Scientist: The target is a thermonuclease family protein from bacteria, and the binder is a nanobody.
Target sequence: MSSTAPSNSENDLYTYKAKITSVYDGDTVTANVDLGFKTWAHGEKIRLYRINTPEVRGVERPQGLISRDWLREKLMDKEVLIRTVRDKKGKYGRYLAEIFLDGVNINEQLVEEGLAEYKEY
Starting nanobody sequence: EVQLQASGGGFVQPGGSLRLSCAASGATFRNAVMGWFRQAPGKEREFVSAISLGSSGYHYYADSVKGRFTISRDNSKNTVYLQMNSLRAEDTATYYCAWLPVVGRGGEEDYWGQGTQVTVSS

Predicted structure:
């Protein structure tokens, strides 16, 4: 048991272990999400919260492929923590989430590397 | 507005080497990608290599050039280089460098150089 009580903060309430199984572009991945109790949600589409990366088709393709391939090198087949913004899919059938690998926020790292920009709502 | 000057093309025998340069002016040397594309007569333009201008300098290559070409950058000169080794006849093309912003923010667009010819003849 954790040494602390479960937090009511939004960040703690929606955090799951997951394994990344594919990377479509620099801000969209697919994961198998560990829900606990030997229950898994397979093939869940995850949109990286608060960032945009270039599209992998059309005129932005060269930039989009760089962001995608960076993310693939970082995350493919890796076990991560995902922290969803809401515990349900958005209007495009994807969960909005932050992804943490070994304690590093990957959404933020993409921006720091010049591979993504912050998105404002 | 970004201006790109590509140079270093030429005529070389198979197995030879060339080094292409692409100097950029008028741009912030961050939050963008620079890369090389090529187009042979009668073929579509194809990707060759790209490098991020961000702190990581992440780069990658088309499968057809891996192990033979090396992309690099010199931030002090706003220049990207493509070292092309073990050249083959199939590498013959006009090589274009491009400056590609991460996203189209603030009305920024892709910029392309004029191209430099590489001819590998046996």
């Amino acid at each position: 048991m954790s040494s602390t009580a479960p937090s009511n903060s939004e960040n703690d309430l929606y955090t799951y272990k997951a394994k990344i199984t594919s990377v479509y572009d620099g801000d969209t991945v697919t994961a198998n999400v560990d829900l606990g109790f030997k229950t898994w949600a397979h093939g869940e589409k995850i949109r990286l919260y608060r960032i945009n990366t270039p599209e992998v088709r059309g005129v932005e393709r060269p930039q989009g492929l760089i962001s995608r391939d960076w993310l693939r090198e970082k995350l493919m087949d890796k076990e991560v923590l995902i922290r969803t913004v809401r515990d349900k899919k958005g209007k495009y059938g994807r969960y909005l989430a932050e992804i943490f690998l070994d304690g590093v926020n990957i959404n933020e790292q993409l921006v720091e590397e010049g591979l993504a920009e912050y998105k404002e709502y | 507005e970004v201006q790109l000057q590509a140079s270093g093309g030429g005529f070389v025998q198979p197995g030879g080497s060339l080094r292409l340069s692409c100097a950029a002016s008028g741009a912030t040397f961050r939050n963008a990608v620079m890369g090389w594309f090529r187009q042979a007569p009668g073929k579509e333009r194809e990707f060759v290599s790209a490098i991020s201008l961000g702190s990581s300098g992440y780069h990658y290559y088309a499968d057809s050039v891996k192990g033979r070409f090396t992309i690099s950058r010199d931030n002090s000169k706003n220049t990207v280089y493509l070292q092309m080794n073990s050249l083959r006849a199939e590498d013959t093309a006009t090589y274009y460098c491009a400056w590609l912003p991460v996203v189209g923010r603030g009305g920024e667009e892709d910029y392309w150089g004029q191209g430099t010819q590489v001819t590998v003849s046996s």
The structures are computed models, and every change in binding is a prediction, not a measurement.

Scientist: Take Ser52Asn, Gly54Arg and Val103Asn together. The first two sit in CDR2, the third in CDR3. Do they leave the binder's predicted affinity intact?

Colleague: No, predicted affinity drops. The model gives no reliable placement on the target for the parent sequence, so what the old residues touch is unknown, and the same holds for the variant. Asn52 keeps a polar side chain but enlarges it, Arg54 adds length and positive charge where there was no side chain, and Asn103 swaps a greasy group for a polar one. The contacts can't say which matters. The parent sequence stays as it was.

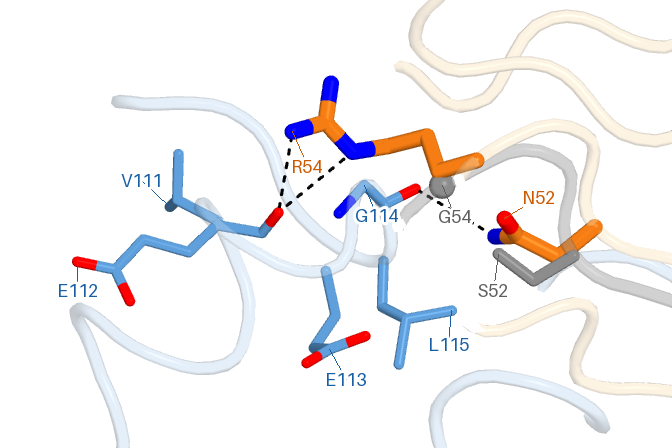
Close-up of Ser52Asn and Gly54Arg, with the old side chain gray, the new one orange and the target's residues, including Glu113 and Leu115, blue. These views use one predicted model apiece and draw its polar contacts as dashes; the discussion ignores those that don't recur across predictions.

Scientist: Next come Leu100His and Val103Thr, both in CDR3, again with no dependable contacts known for the old residues. Is the interaction with the target likely to be reinforced?

Colleague: No, the predictions have it undermined. Both replacements trade a hydrophobic side chain for a more polar one, which would hurt if this loop meets a greasy surface. That is only a guess, because the variant has no trustworthy placement either. The parent sequence is unchanged.

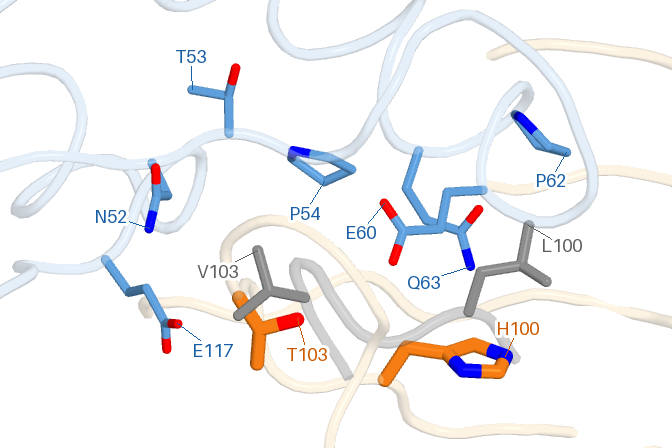
Close-up of Leu100His and Val103Thr, with target residues including Pro54, Gln63 and Glu117.

Scientist: Now Ser55Arg and Ser56Gly in CDR2, with Arg105Leu in CDR3. The old residues' contacts are still unresolved. Does this set make the binder stick better to the target?

Colleague: No, it is predicted to make binding worse. The set moves a positive charge from one loop to another and removes a small polar side chain at 56. With no settled interface before or after, the models offer no explanation, and no single replacement can be blamed. The parent sequence carries on.

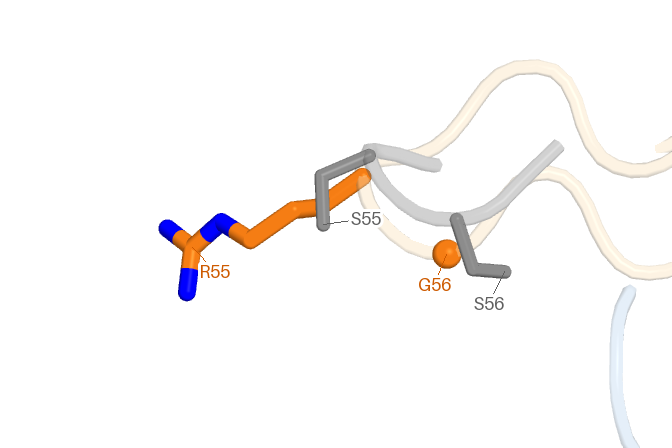
Close-up of Ser55Arg and Ser56Gly, the old binder laid onto the new pose, with no target residue close enough to be drawn.

Scientist: If we make Val33Ala in CDR1 and Leu100Arg in CDR3, do we lose affinity? The contacts of Val33 and Leu100 are equally unknown here.

Colleague: Yes, predicted affinity falls. Ala33 is a smaller hydrophobic residue, while Arg100 puts a long, charged side chain where leucine was. Either could cost binding, but the pair isn't separated and the variant's placement is unresolved. The parent sequence remains the start.

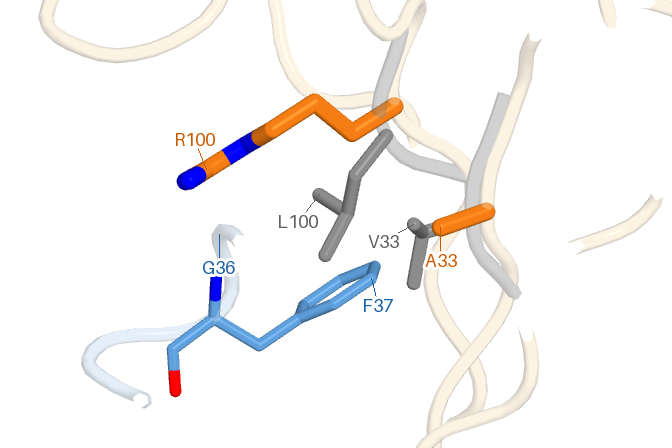
Close-up of Val33Ala and Leu100Arg, the old binder laid onto the new pose, with target residues Gly36 and Phe37.

Scientist: Claim: the Val102Ile variant is a better predicted binder than the parent sequence. It is a single replacement in CDR3, and Val102 has no contacts we can trust. Agree or disagree?

Colleague: Agree, it is predicted to bind better. The model now settles on an interface, with Ile102 packing against the target's Pro54 and Leu115. Isoleucine is hydrophobic like valine but slightly larger, so it probably covers more of that greasy surface. This variant becomes the parent sequence.

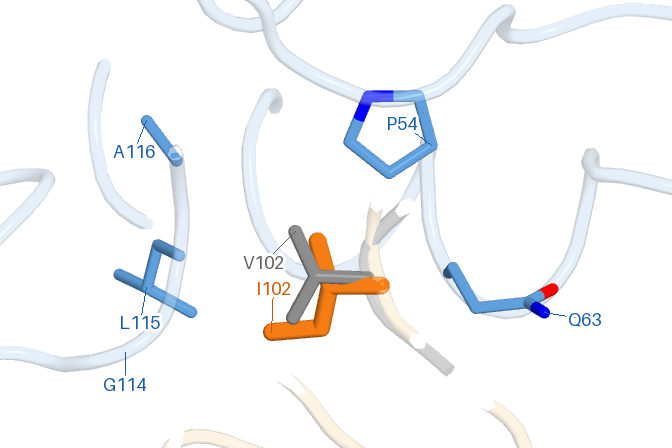
Close-up of Val102Ile, with target residues including Pro54, Gln63 and Leu115.

Scientist: In the new parent, the neighbouring Val103 packs against the target's Pro54 and Glu117. Does Val103Ser leave the predicted affinity intact?

Colleague: No, predicted affinity drops sharply, and the model no longer finds a dependable placement. Serine is smaller and polar, so it probably can't replace valine's hydrophobic packing. The parent sequence keeps Val103.

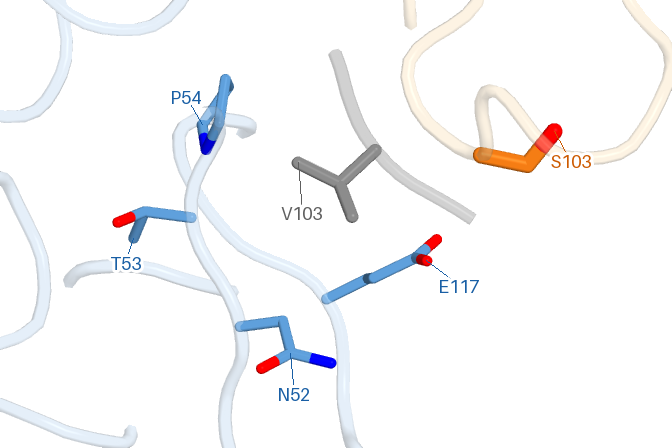
Close-up of Val103Ser, the variant laid onto the earlier design's pose, with target residues including Pro54 and Glu117.

Scientist: Pro101, also in CDR3, makes only a light contact with the target's Gln63. Is the interaction likely to be reinforced by Pro101Asn?

Colleague: No, it is likely undermined, and by a large margin in the predictions. The placement is lost again. Such a slight contact doesn't explain so big a fall, so the reason stays open. Pro101 is retained.

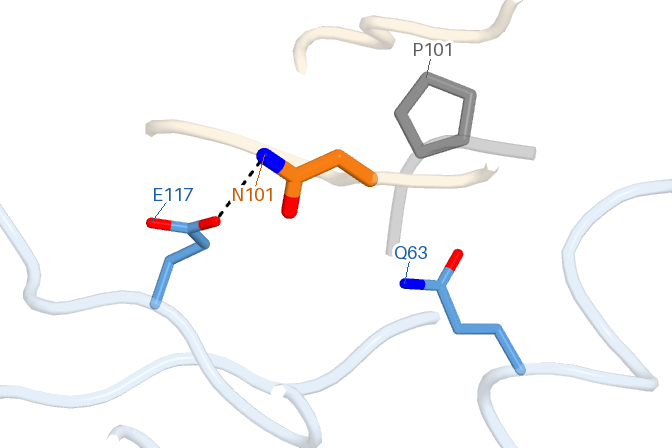
Close-up of Pro101Asn, with target residues Gln63 and Glu117.

Scientist: Leu100 packs against that same Gln63. Does Leu100Thr make the binder stick better?

Colleague: No, the predicted binding is much worse, with no reliable placement left. Threonine is smaller and more polar than leucine, so it likely gives up the packing on Gln63, whose side chain has a hydrophobic stretch as well as a polar end. Here the replacement stands alone, so the fall belongs to it. The parent sequence holds.

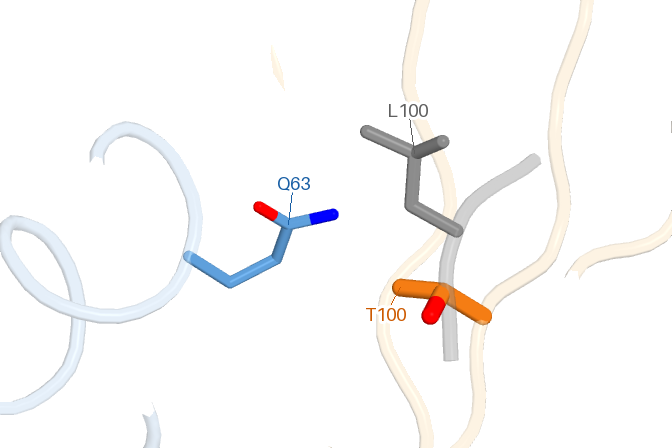
Close-up of Leu100Thr, with target residue Gln63.

Scientist: Back to Val103, which rests on Pro54 and Glu117. If we make Val103Thr on its own, do we lose affinity?

Colleague: Yes, predicted affinity falls a long way, and the placement goes with it. Threonine is nearly the same size and shape as valine but carries a hydroxyl in place of a methyl. With Val103Ser failing too, polarity seems to be a problem here, even when size is kept. Val103 stays.

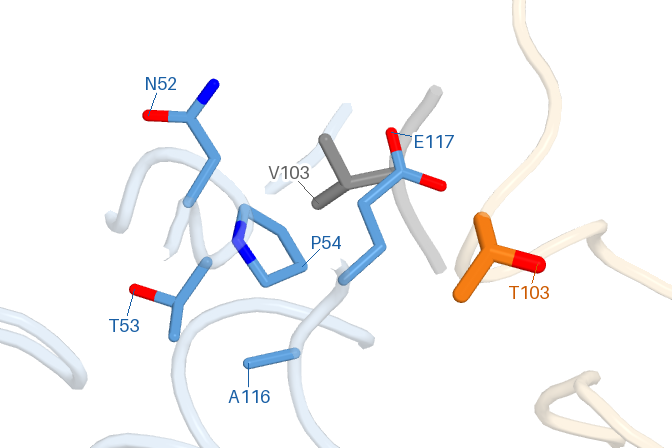
Close-up of Val103Thr, the variant laid onto the earlier design's pose, with target residues including Pro54, Ala116 and Glu117.

Scientist: Claim: the variant with Val33Pro and Pro101Ile is a better predicted binder than the parent sequence. In the parent, Val33 packs against Gln63 and Ile66, and Pro101 lightly meets Gln63. Agree or disagree?

Colleague: Disagree; it is predicted to bind worse. The binder shifts on the target: Pro33 has only faint contact with Gly114 and Leu115, and Ile101 touches nothing steadily. The lost packing of Val33 probably contributes, but the pair can't be split. The parent sequence is kept.

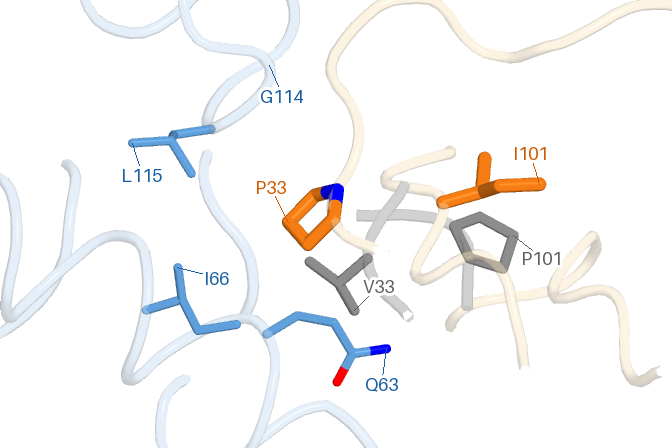
Close-up of Val33Pro and Pro101Ile, with target residues Gln63, Ile66, Gly114 and Leu115.

Scientist: A triple replacement: Tyr58Lys in CDR2, plus Ile102Val and Val103Asn in CDR3. Tyr58 packs against Ile66, Asp69, Trp70 and Glu73 and hydrogen-bonds to Glu73. Ile102 rests on Pro54 and Leu115, Val103 on Pro54 and Glu117. Does predicted affinity survive?

Colleague: No, it drops, and the model loses its grip on where the binder sits. Ile102Val reverses the earlier gain, and Val103Asn puts a polar group where serine and threonine also fail, so the CDR3 changes are plausible culprits. What Tyr58Lys does by itself can't be read from this. The parent sequence stands.

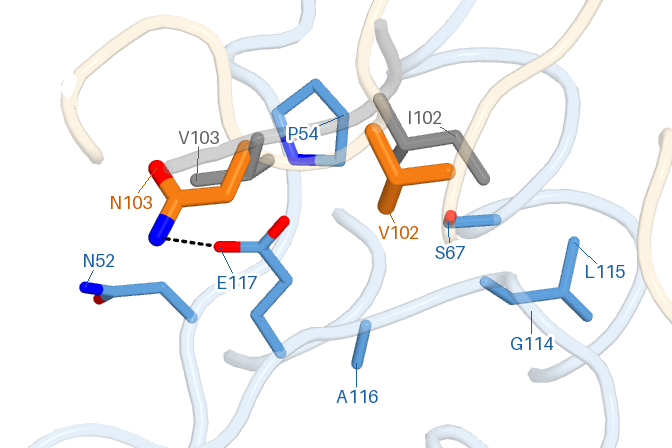
Close-up of Ile102Val and Val103Asn, with target residues including Pro54, Leu115 and Glu117.

Scientist: Then Ser52Tyr with Tyr58Lys, both in CDR2. The Ser52 side chain hydrogen-bonds to the backbone of Glu113, and Tyr58 has the contacts just described. Is the interaction likely to be reinforced?

Colleague: Yes, likely reinforced, and the predicted gain is large. Tyr52 packs against Ile66, while Lys58 packs on Asp69 and forms a salt bridge with Glu73. The binder also shifts: Asn31 in CDR1 hydrogen-bonds through its side chain to the backbone of Gly114, Val103 reaches Leu115, and Ile102 trades Pro54 for Gln63. A positive lysine probably suits this acidic patch, but the two replacements share the credit. This variant is the new parent sequence.

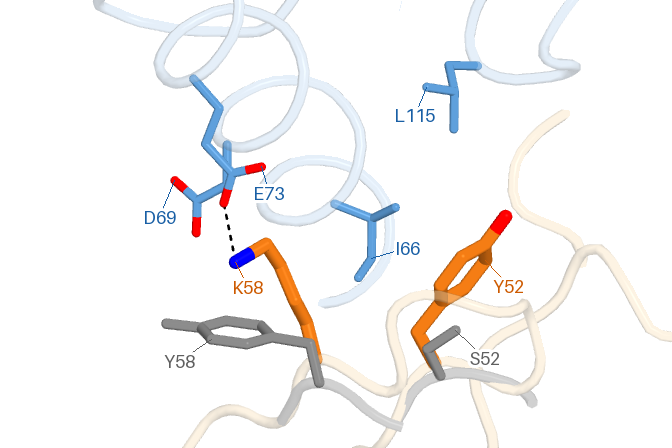
Close-up of Ser52Tyr and Tyr58Lys, the old binder laid onto the new pose, with target residues Ile66, Asp69, Glu73 and Leu115.

Scientist: From that parent, consider Lys58Asp and Val103Arg. Lys58 has Asp69 and Glu73 as partners, and Val103 packs along Gly114, Leu115, Ala116 and Glu117. Does the pair make the binder stick better?

Colleague: No, it is predicted to make binding far worse, with no dependable placement. Asp58 would bring a negative charge towards two acidic residues, so repulsion is a likely factor. Arg103 also replaces a compact hydrophobic group with a long charged one, and the two effects aren't separated. The parent sequence is unchanged.

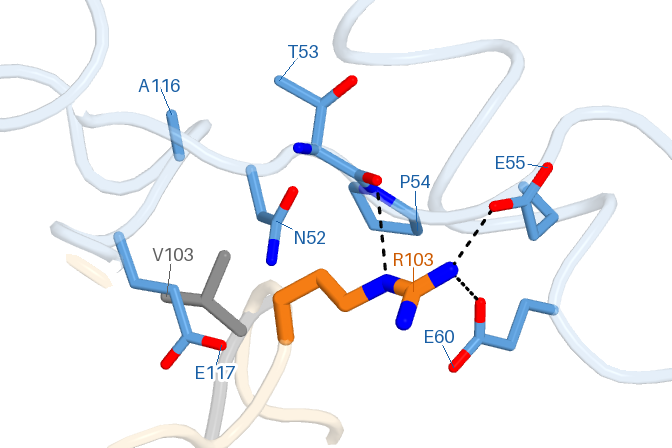
Close-up of Val103Arg, with target residues including Pro54, Glu55, Ala116 and Glu117.

Scientist: If we make Phe29Ser and Arg30Ser in CDR1 together with Gly54Arg in CDR2, do we lose affinity? None of the three old residues has a steady contact with the target.

Colleague: No, we gain it, according to the predictions. The Arg54 side chain hydrogen-bonds to the backbone of Glu113, while Ser29 and Ser30 still touch nothing steadily. Elsewhere, Lys58 packs on Ile66 instead of Asp69, and the backbone of Arg105 hydrogen-bonds to Glu117. Arginine's long polar side chain offers a plausible reason, though the serines aren't tested apart from it. All three replacements pass into the parent sequence.

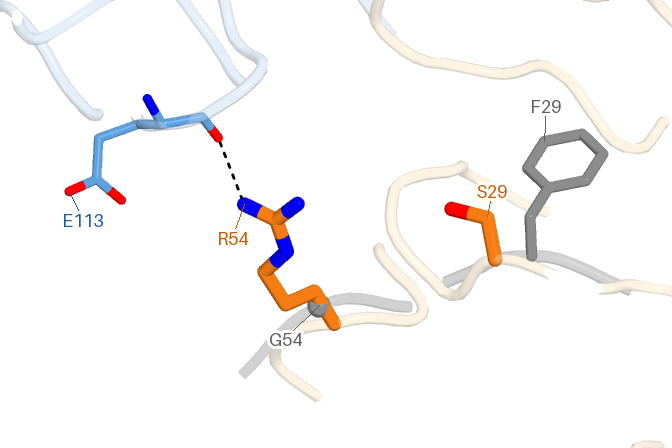
Close-up of Phe29Ser and Gly54Arg, with target residue Glu113.

Scientist: Claim: the variant with Lys58Met and Ile102Asn is a better predicted binder than the parent sequence. Lys58 now packs on Ile66, and Ile102 on Gln63, Ile66 and Leu115. Agree or disagree?

Colleague: Disagree; it is predicted to bind far worse. Met58 keeps the contact with Ile66, but Asn102 holds on only to Gln63. Val103 swaps Glu117 for Pro54, and the backbone hydrogen bonds from Gly104 and Arg105 to Glu117 disappear. A polar asparagine is probably a poor partner for Ile66 and Leu115, though Lys58Met may also play a part. The parent sequence remains.

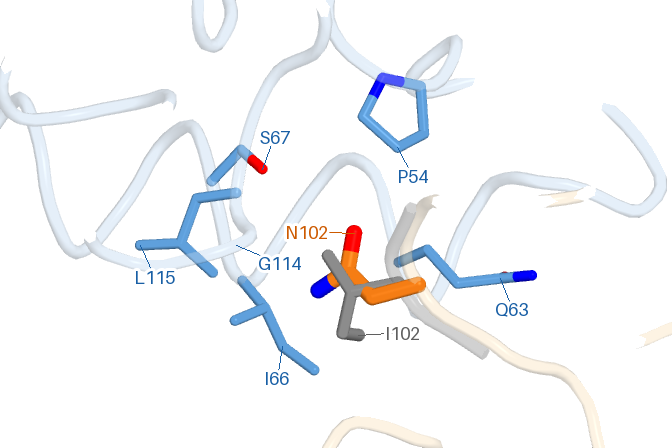
Close-up of Ile102Asn, with target residues including Gln63, Ile66 and Leu115.

Scientist: Now Tyr52Val in CDR2 and Gly104Lys in CDR3. Tyr52 packs on Ile66, and the backbone of Gly104 hydrogen-bonds to Glu117. Is the predicted affinity left intact?

Colleague: No, it drops. Val52 still meets Ile66 and the backbone of Lys104 still bonds to Glu117, so the direct contacts survive. Arg54 even gains packing on Leu115. The losses are nearby: Lys58 leaves Ile66, the Tyr60 side chain loses its hydrogen bond to the backbone of Leu65, and Ile102 leaves Gln63. Valine is smaller than tyrosine and not aromatic, which may loosen the area, but Gly104Lys isn't ruled out. The parent sequence is kept.

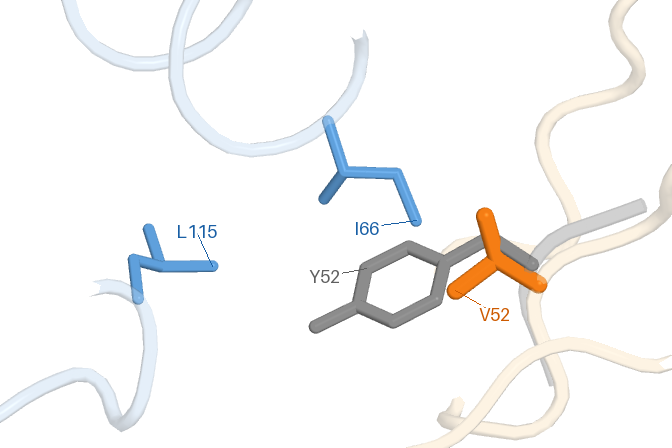
Close-up of Tyr52Val, with target residues Ile66 and Leu115.

Scientist: Which sequence is the overall best, then?

Colleague: The variant that brings in Phe29Ser, Arg30Ser and Gly54Arg, on top of Val102Ile, Ser52Tyr and Tyr58Lys. Its predicted binding is far better than the starting design's, and its modelled interface is well defined.
Best sequence: EVQLQASGGGFVQPGGSLRLSCAASGATSSNAVMGWFRQAPGKEREFVSAIYLRSSGKHYYADSVKGRFTISRDNSKNTVYLQMNSLRAEDTATYYCAWLPIVGRGGEEDYWGQGTQVTVSS

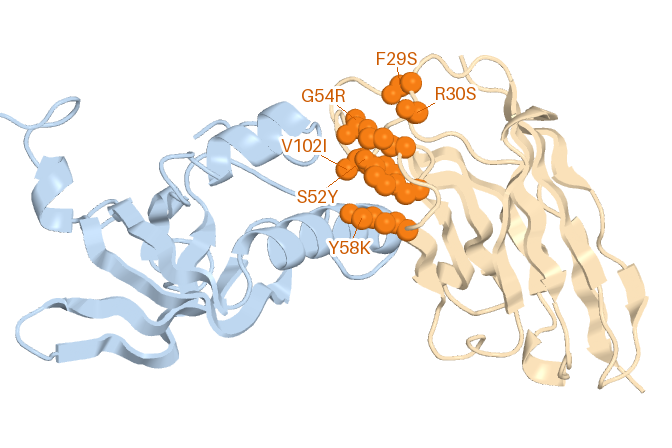
The whole final complex, with the target pale blue, the binder pale orange and the side chains that differ from the start as orange spheres.

Scientist: What does this target want from a binder?

Colleague: The predictions favor a hydrophobic CDR3 set against the target's Gln63, Ile66 and the 114–117 loop. Position 103 wants valine: serine and threonine each fail alone, and asparagine and arginine appear only in losing sets. Position 100 wants leucine, since threonine fails alone and histidine and arginine sit in losing pairs. Position 102 favors isoleucine over valine. Proline at 101 is worth keeping, though its faint contact doesn't explain why.

In CDR2, the predictions favor tyrosine at 52, lysine at 58 and arginine at 54, with less certainty because each gain comes from a combination. Arg54 also appears in a losing set, so its benefit may depend on its surroundings. The salt bridge from Lys58 to Glu73 belongs to an intermediate model; in the final one, Lys58 packs on Ile66. In CDR1, Val33 packs on Pro62 and Ile66, and both variants that replace it lose, always with a partner change.

The framework helps too: Phe37, Phe47 and Trp112 cover Val59, Arg61 and Pro62 between them, and Tyr60 hydrogen-bonds to Asp69 and to the backbone of Leu65. None of these four is tested by replacement.

What to avoid, on these predictions, is polar or charged side chains at 100, 102 and 103, and probably a negative charge at 58, close to Asp69 and Glu73.